# Side-chain recognition between a minibinder and heart fatty acid-binding protein

A phenylalanine on a helix of heart fatty acid-binding protein marked one end of the site examined here. Beyond its ring lay a mostly nonpolar helical surface and a neighbouring loop. The starting binder was a 90-residue miniprotein.

Target sequence: MADAFVGTWKLVDSKNFDDYMKSLGVGFATRQVASMTKPTTIIEKNGDTITIKTHSTFKNTEISFQLGVEFDEVTADDRKVKSVVTLDGGKLVHVQKWDGQETTLTRELSDGKLILTLTHGNVVSTRTYEKEA

Starting binder sequence: GGEGGGEVSEEELRRIRELVQRYREFLRRVAREYPDEITEKDAKLIAKMLFKMLKEEAKREGISSKEALEREFKKLVREFMKELFKRLFQ

Predicted starting complex, target first:
């Protein structure tokens, strides 16, 4: 099931991402620049270890984890969070926790596309990726 | 081709201007839509981040003249700052 997420994925649509970033306290300048980028997400699996890399001309990030195992993460917006990624109903569910807050990054496959849903409180952003040739 | 001695060809300068133009519409939108939210500090941060991105794009496109790239980008930043100041003083 997790193997289906493996691949190189390019952003093709984004909804409400500015509001999501604003809810996290991301500054104005960074939100404008981040909103203009179309990152590539590379998902790899080696045994029980999953690696998710996000590459753009603005920022590059990389995390490696095992499902269900908490790990430390420094996010693209410089939050220091505790993260757990699980596979729930075929969806990759990534929960980040910091300072009594949490945000959830849910990845699912739909019609050959990778749908990233970002949730923080009542704010929801949807970012759609297509597999690169 | 052409004669030796020039640091940037007309073709390379055209490619530089095309890259910079893609950022121009973005900056004009920011200046138009967010005049009350954007500070001078924000504008400088945006310009710094965009130049870093532009250099990476130029490198991938094989553009070699960093001097010409910077000169064309500085024109865009001056245009952006003038637009912001015009709105502040109206």
């Amino acid at each position: 099931m997790a193997d289906a997420f493996v691949g190189t994925w390019k952003l093709v649509d984004s909804k409400n991402f500015d509001d999501y970033m604003k809810s996290l306290g991301v500054g104005f300048a960074t939100r404008q620049v981040a909103s203009m980028t179309k990152p590539t997400t590379i998902i790899e699996k080696n045994g029980d270890t999953i690696t998710i890399k996000t590459h753009s001309t603005f920022k590059n990030t990389e995390i490696s984890f095992q499902l269900g195992v908490e790990f430390d993460e420094v996010t693209a917006d410089d939050r220091k969070v505790k993260s757990v990624v699980t596979l729930d109903g075929g969806k990759l569910v990534h929960v980040q926790k910091w300072d009594g807050q949490e945000t959830t990054l849910t990845r699912e496959l739909s019609d050959g596309k990778l749908i990233l849903t970002l949730t923080h409180g009542n704010v929801v952003s949807t970012r759609t990726y297509e597999k690169e040739a | 081709g052409g004669e030796g001695g020039g640091e940037v060809s007309e073709e390379e300068l055209r490619r530089i201007r095309e890259l910079v133009q893609r950022y121009r519409e973005f900056l004009r939108r920011v200046a138009r839509e967010y005049p009350d939210e954007i500070t001078e500090k924000d504008a400088k941060l945006i310009a710094k981040m965009l130049f870093k991105m532009l250099k990476e794009e130029a490198k991938r496109e094989g553009i070699s003249s960093k001097e010409a790239l910077e000169r064309e980008f500085k024109k865009l930043v001056r245009e952006f700052m003038k637009e912001l100041f015009k709105r502040l003083f109206q």

Binding was never measured, and all the structures and outcomes described here were computed predictions.

In the starting complex, binder residues V30, Y34, E37, I38 and D42 surrounded that phenylalanine, target F28. On the binder's first helix, Y23 and F26 met target M36. Along its second helix, L45, I46, M49, L50 and M53 covered target A29, T30, V33 and M36 and reached the target's loop residues T57 and F58. Each candidate carried one substitution in the binder and was compared with the running best.

## D42E

The candidate with D42E, in the second helix, came out behind the starting design in the prediction. Glutamate kept the negative charge and added a methylene group, but it lay against target F28 as aspartate had and found no new partner. The contacts did not explain the loss, and the starting design remained the running best.

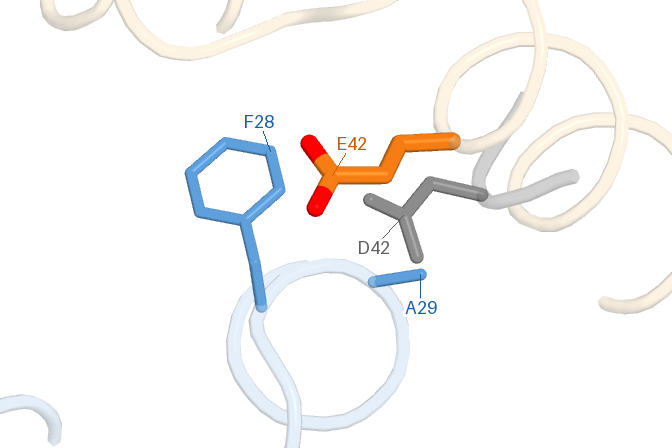
D42E beside target F28 and A29, with the old side chain in gray, the new one in orange and target residues in blue. Only one of the repeated predictions is pictured each time, with dashes for its possible hydrogen bonds; only those that persist from model to model count as bonds in the text.

## I38L

Predicted affinity was higher with I38L, in the loop between the binder's first and second helices. Both isomers touched target F28, but leucine branches farther from the backbone and may have fitted the ring better. Elsewhere, binder E56 gained contact with target T57 while binder L50 eased away from target V33, suggesting a small shift across the interface. This candidate became the running best.

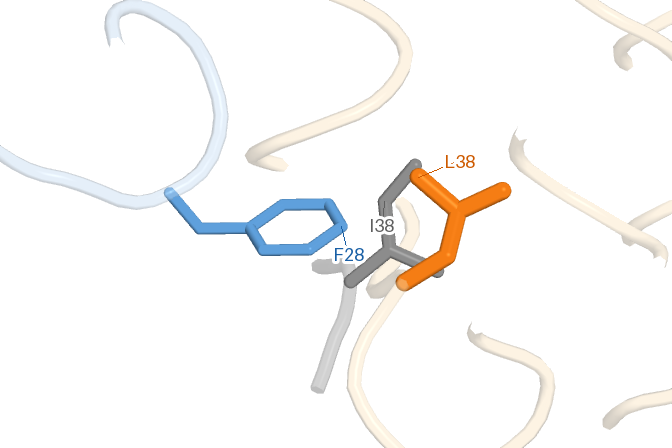
I38L beside target F28.

## Y34D

The modelled interaction became much weaker with Y34D, in the same loop. Tyrosine had rested against target F28 and Q32, whereas aspartate reached only F28. A small, charged carboxylate was probably a poor replacement for a broad ring beside the phenylalanine. Y34 was retained.

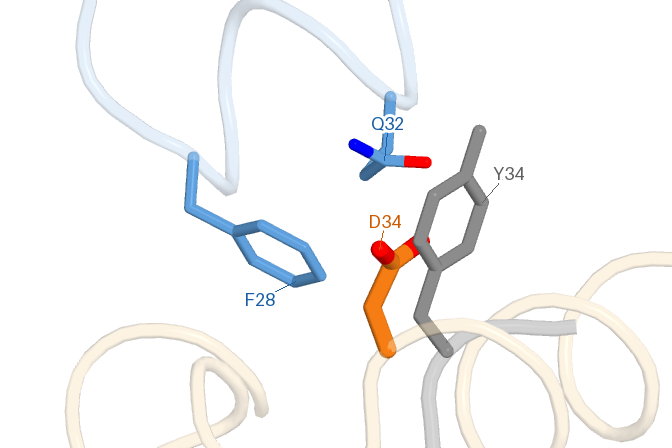
Y34D with target F28 and Q32.

## D42E in the presence of L38

Made on the design carrying L38, D42E was predicted to bind better. Glutamate kept the contact with target F28 and now also formed a hydrogen bond to the backbone of target A29. The two D42E candidates differed only at position 38, so leucine plausibly positioned the longer side chain where its carboxylate could reach the backbone amide. The design with both I38L and D42E became the running best.

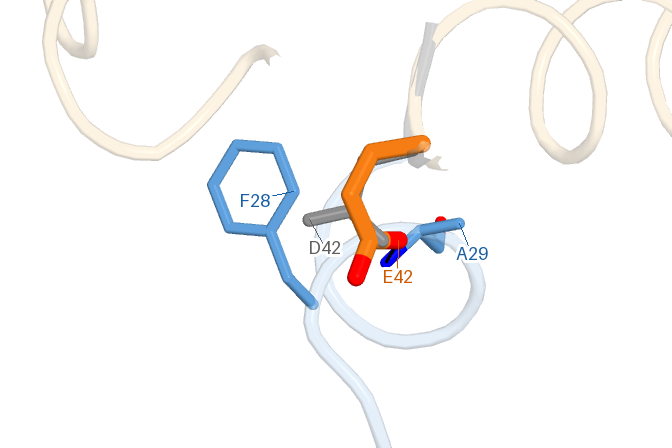
D42E with target F28 and A29.

## M49F

M49F, in the second helix, left predicted affinity about the same. Phenylalanine covered the same target residues as methionine: A29, T30, V33 and F58. This patch appeared to accept either a flexible chain or a ring as its nonpolar partner. The running best kept M49.

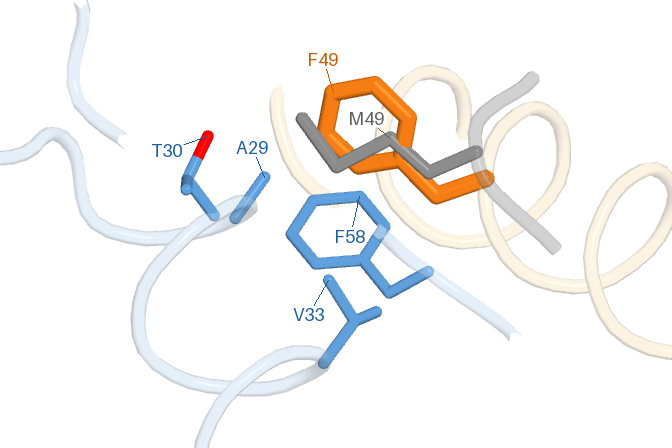
M49F among target A29, T30, V33 and F58.

## V8A

The V8A candidate came out level with the running best in the prediction. In the loop near the binder's amino terminus, neither valine nor the smaller alanine made lasting contact with the target. The substitution was not carried forward.

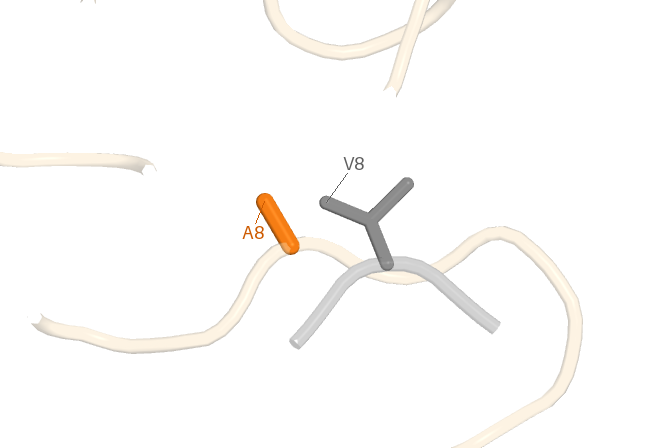
V8A, with no target residue near enough to be drawn.

## R60Q

With R60Q, farther along the second helix, the modelled interaction was essentially unchanged. Arginine had only grazed target S56 and T57, and glutamine grazed T57 alone. The positive charge seemed to contribute little at this edge of the site, and R60 stayed.

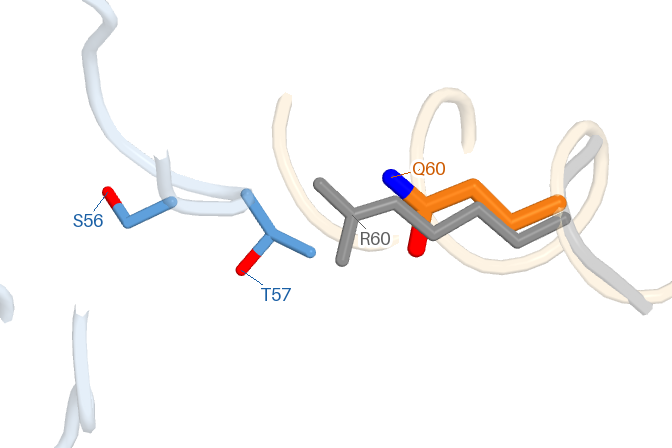
R60Q near target S56 and T57.

## L45K

The candidate bearing L45K, in the second helix, was predicted to bind about as well as the running best. Lysine lay against target A29 as leucine had. Its methylene groups probably supplied the nonpolar contact while its charged tip stayed in water. L45 was kept.

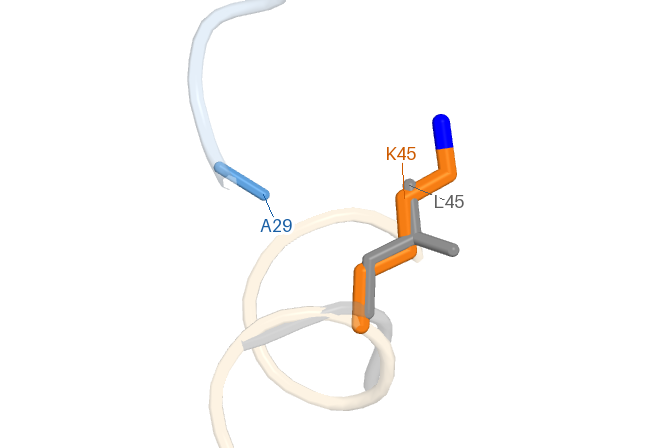
L45K beside target A29.

## E10P

E10P made no appreciable difference to predicted affinity. Neither residue engaged the target steadily. Proline disrupts the middle of a helix but is often tolerated at the beginning, where this position sat in the binder's first helix. The substitution was not adopted.

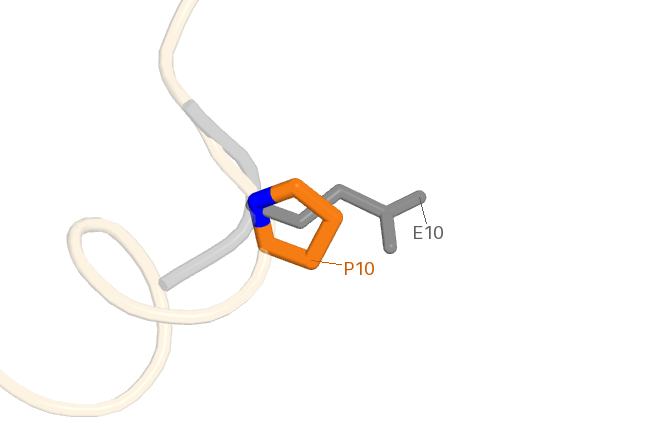
E10P, with no target residue close enough to show.

## Y34H

The loop substitution Y34H came out about even in the prediction. Histidine kept contact with target F28 but not Q32, and binder R60 gained a hydrogen bond to the backbone of target S56. Since aspartate had also lost Q32 and fared far worse, a ring beside F28 seemed more important than the Q32 contact, although the new hydrogen bond may have offset a loss. The running best retained Y34.

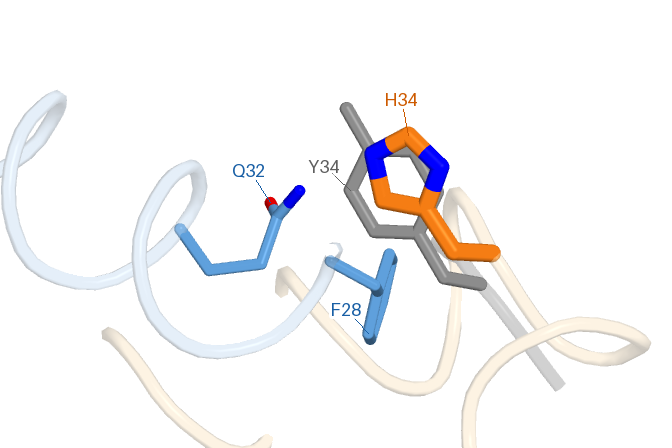
Y34H with target F28 and Q32.

## R60E

Reversing a charge with R60E left the modelled interaction about as strong as before. Glutamate brushed target T57, where arginine had brushed both S56 and T57. Together with R60Q, this suggested that the target's loop had little preference for charge here. The running best was unchanged.

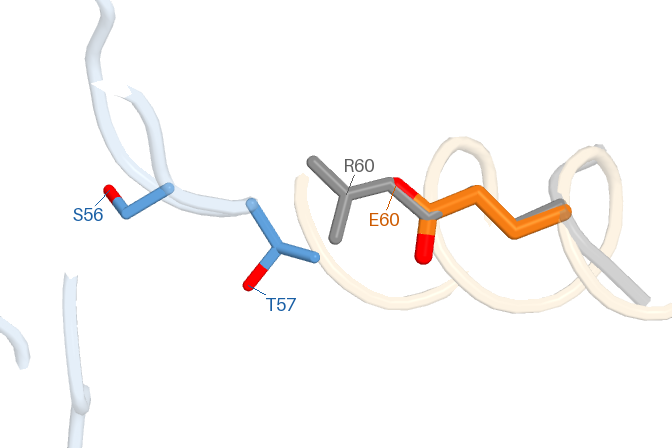
R60E near target S56 and T57.

## L50F

The L50F candidate was expected to be a weaker binder. In the running best, this second-helix leucine made only glancing contact with target V33 and M36, whereas phenylalanine pressed against both. The fuller contact may have come at a price, with the rigid ring crowding its neighbours or disturbing the seating of the helix. L50 stayed.

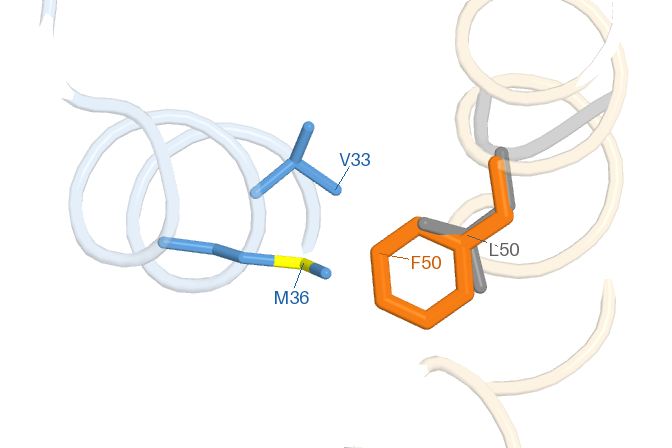
L50F with target V33 and M36.

## R60T

Predicted affinity held roughly steady with R60T. The short threonine gave up arginine's light touch on target S56 and T57 and had no persistent partner on the target. Those marginal contacts therefore appeared dispensable. The substitution was not carried forward.

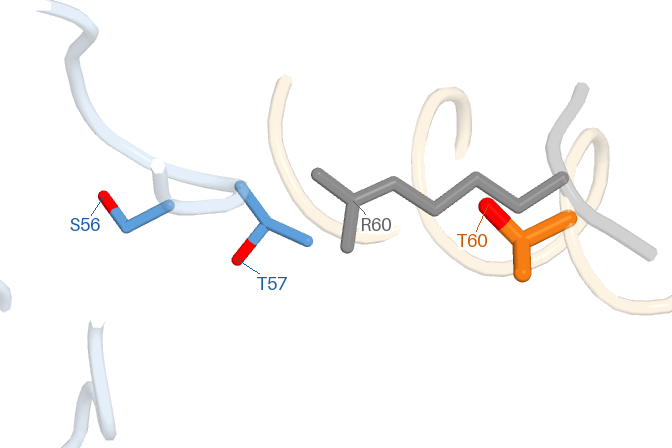
R60T with target S56 and T57.

## E37V

E37V, in the loop between the helices, came out far behind in the prediction. Glutamate had lain against target F28, but the valine candidate could not be placed reliably on the target, so its contacts were unknown. A short, branched side chain may have lacked the necessary reach or altered the loop's shape, and the lost charge may also have mattered. E37 was retained.

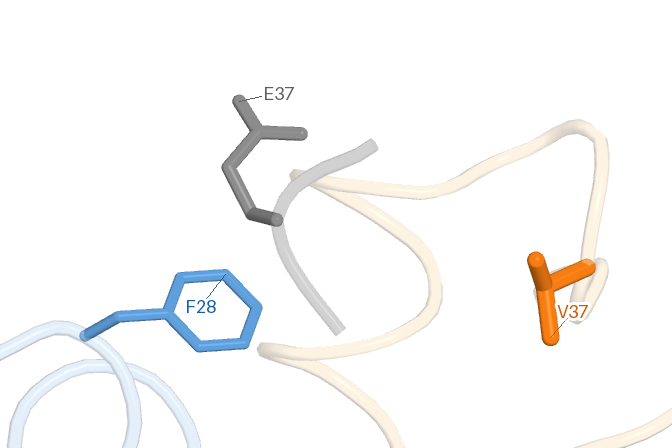
E37V near target F28, with the variant superimposed on the earlier design's pose.

## E42Y

Predicted affinity was much lower with E42Y. Tyrosine still touched target F28, but the hydrogen bond to the backbone of target A29 disappeared. The bulky ring apparently could not replace a well-placed carboxylate, and it may also have crowded the binder residues around F28. The running best kept E42.

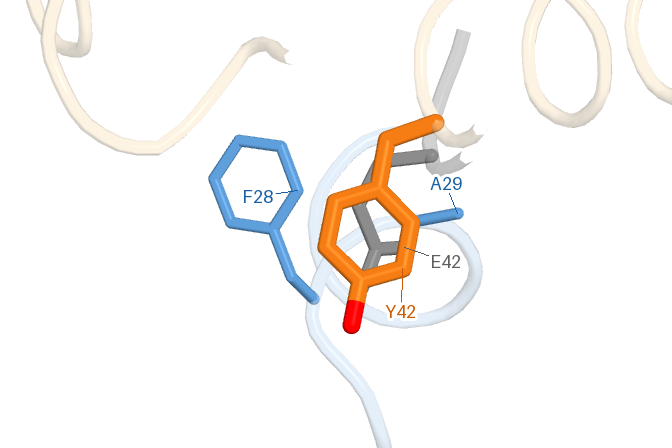
E42Y beside target F28 and A29.

## I46N

The candidate with I46N, in the second helix, was predicted to bind far worse. Both residues contacted target A29, so no change of partner accounted for the result. Asparagine probably brought a polar amide into nonpolar surroundings, where it would shed water without gaining hydrogen bonds in return. I46 was kept.

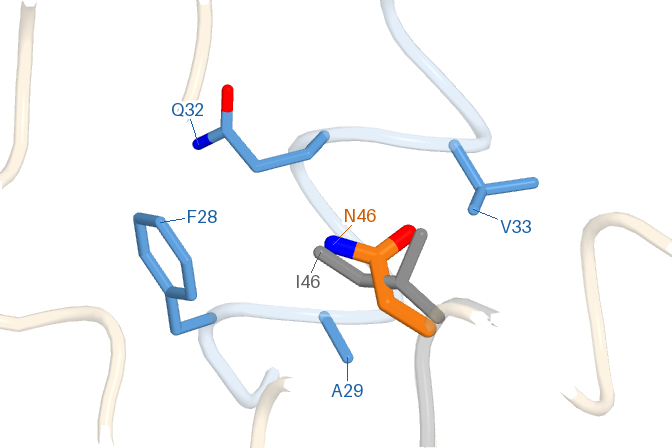
I46N among target F28, A29, Q32 and V33.

## L50K

L50K made the modelled interaction far weaker. Leucine had lightly touched target V33 and M36, while the lysine candidate gave no dependable bound arrangement to inspect. A charge may have been costly beside those nonpolar residues, or may have upset the packing between the binder's own helices. The substitution was discarded.

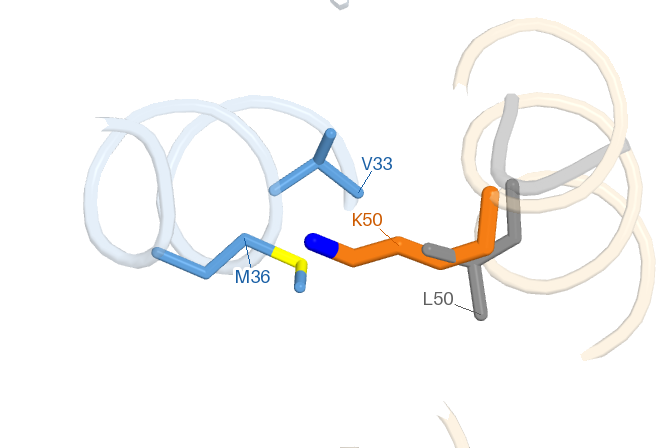
L50K near target V33 and M36, with the variant overlaid on the earlier design's pose.

## The resulting design

The best design overall carried I38L and D42E. It came out far ahead of the starting design in the prediction, and its interface was modelled with confidence.

Final binder sequence: GGEGGGEVSEEELRRIRELVQRYREFLRRVAREYPDELTEKEAKLIAKMLFKMLKEEAKREGISSKEALEREFKKLVREFMKELFKRLFQ

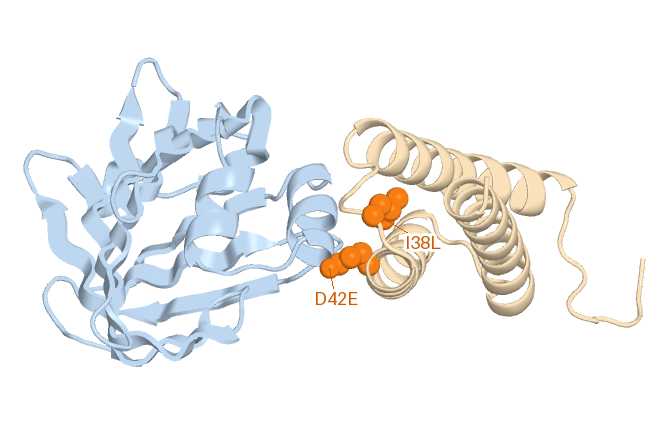
The whole final complex, with the target in pale blue, the binder in pale orange and the side chains changed by I38L and D42E as orange spheres.

## What the target asked of a binder

The predictions favoured a closely fitted enclosure for target F28, built from binder positions 30, 34, 37, 38 and 42. They preferred leucine to isoleucine at 38, a tyrosine or histidine ring to aspartate at 34, and glutamate to valine at 37. At 42 they favoured a glutamate hydrogen-bonded to the backbone of target A29, an advantage seen only once L38 was present.

Across target A29, V33, M36 and F58, the predictions favoured nonpolar side chains of suitable size: isoleucine at binder position 46, leucine at 50, and either methionine or phenylalanine at 49. Binder F26, V30, M53 and E56 also formed part of the interface, but their preferences were not tested. Binder positions 8, 10, 45 and 60 tolerated the substitutions tried without gaining from them.

The changes to avoid, as far as the predictions showed, were a small charged residue at binder position 34, a short branched one at 37, a bulky ring at 42 or 50, a polar amide at 46 and a positive charge at 50.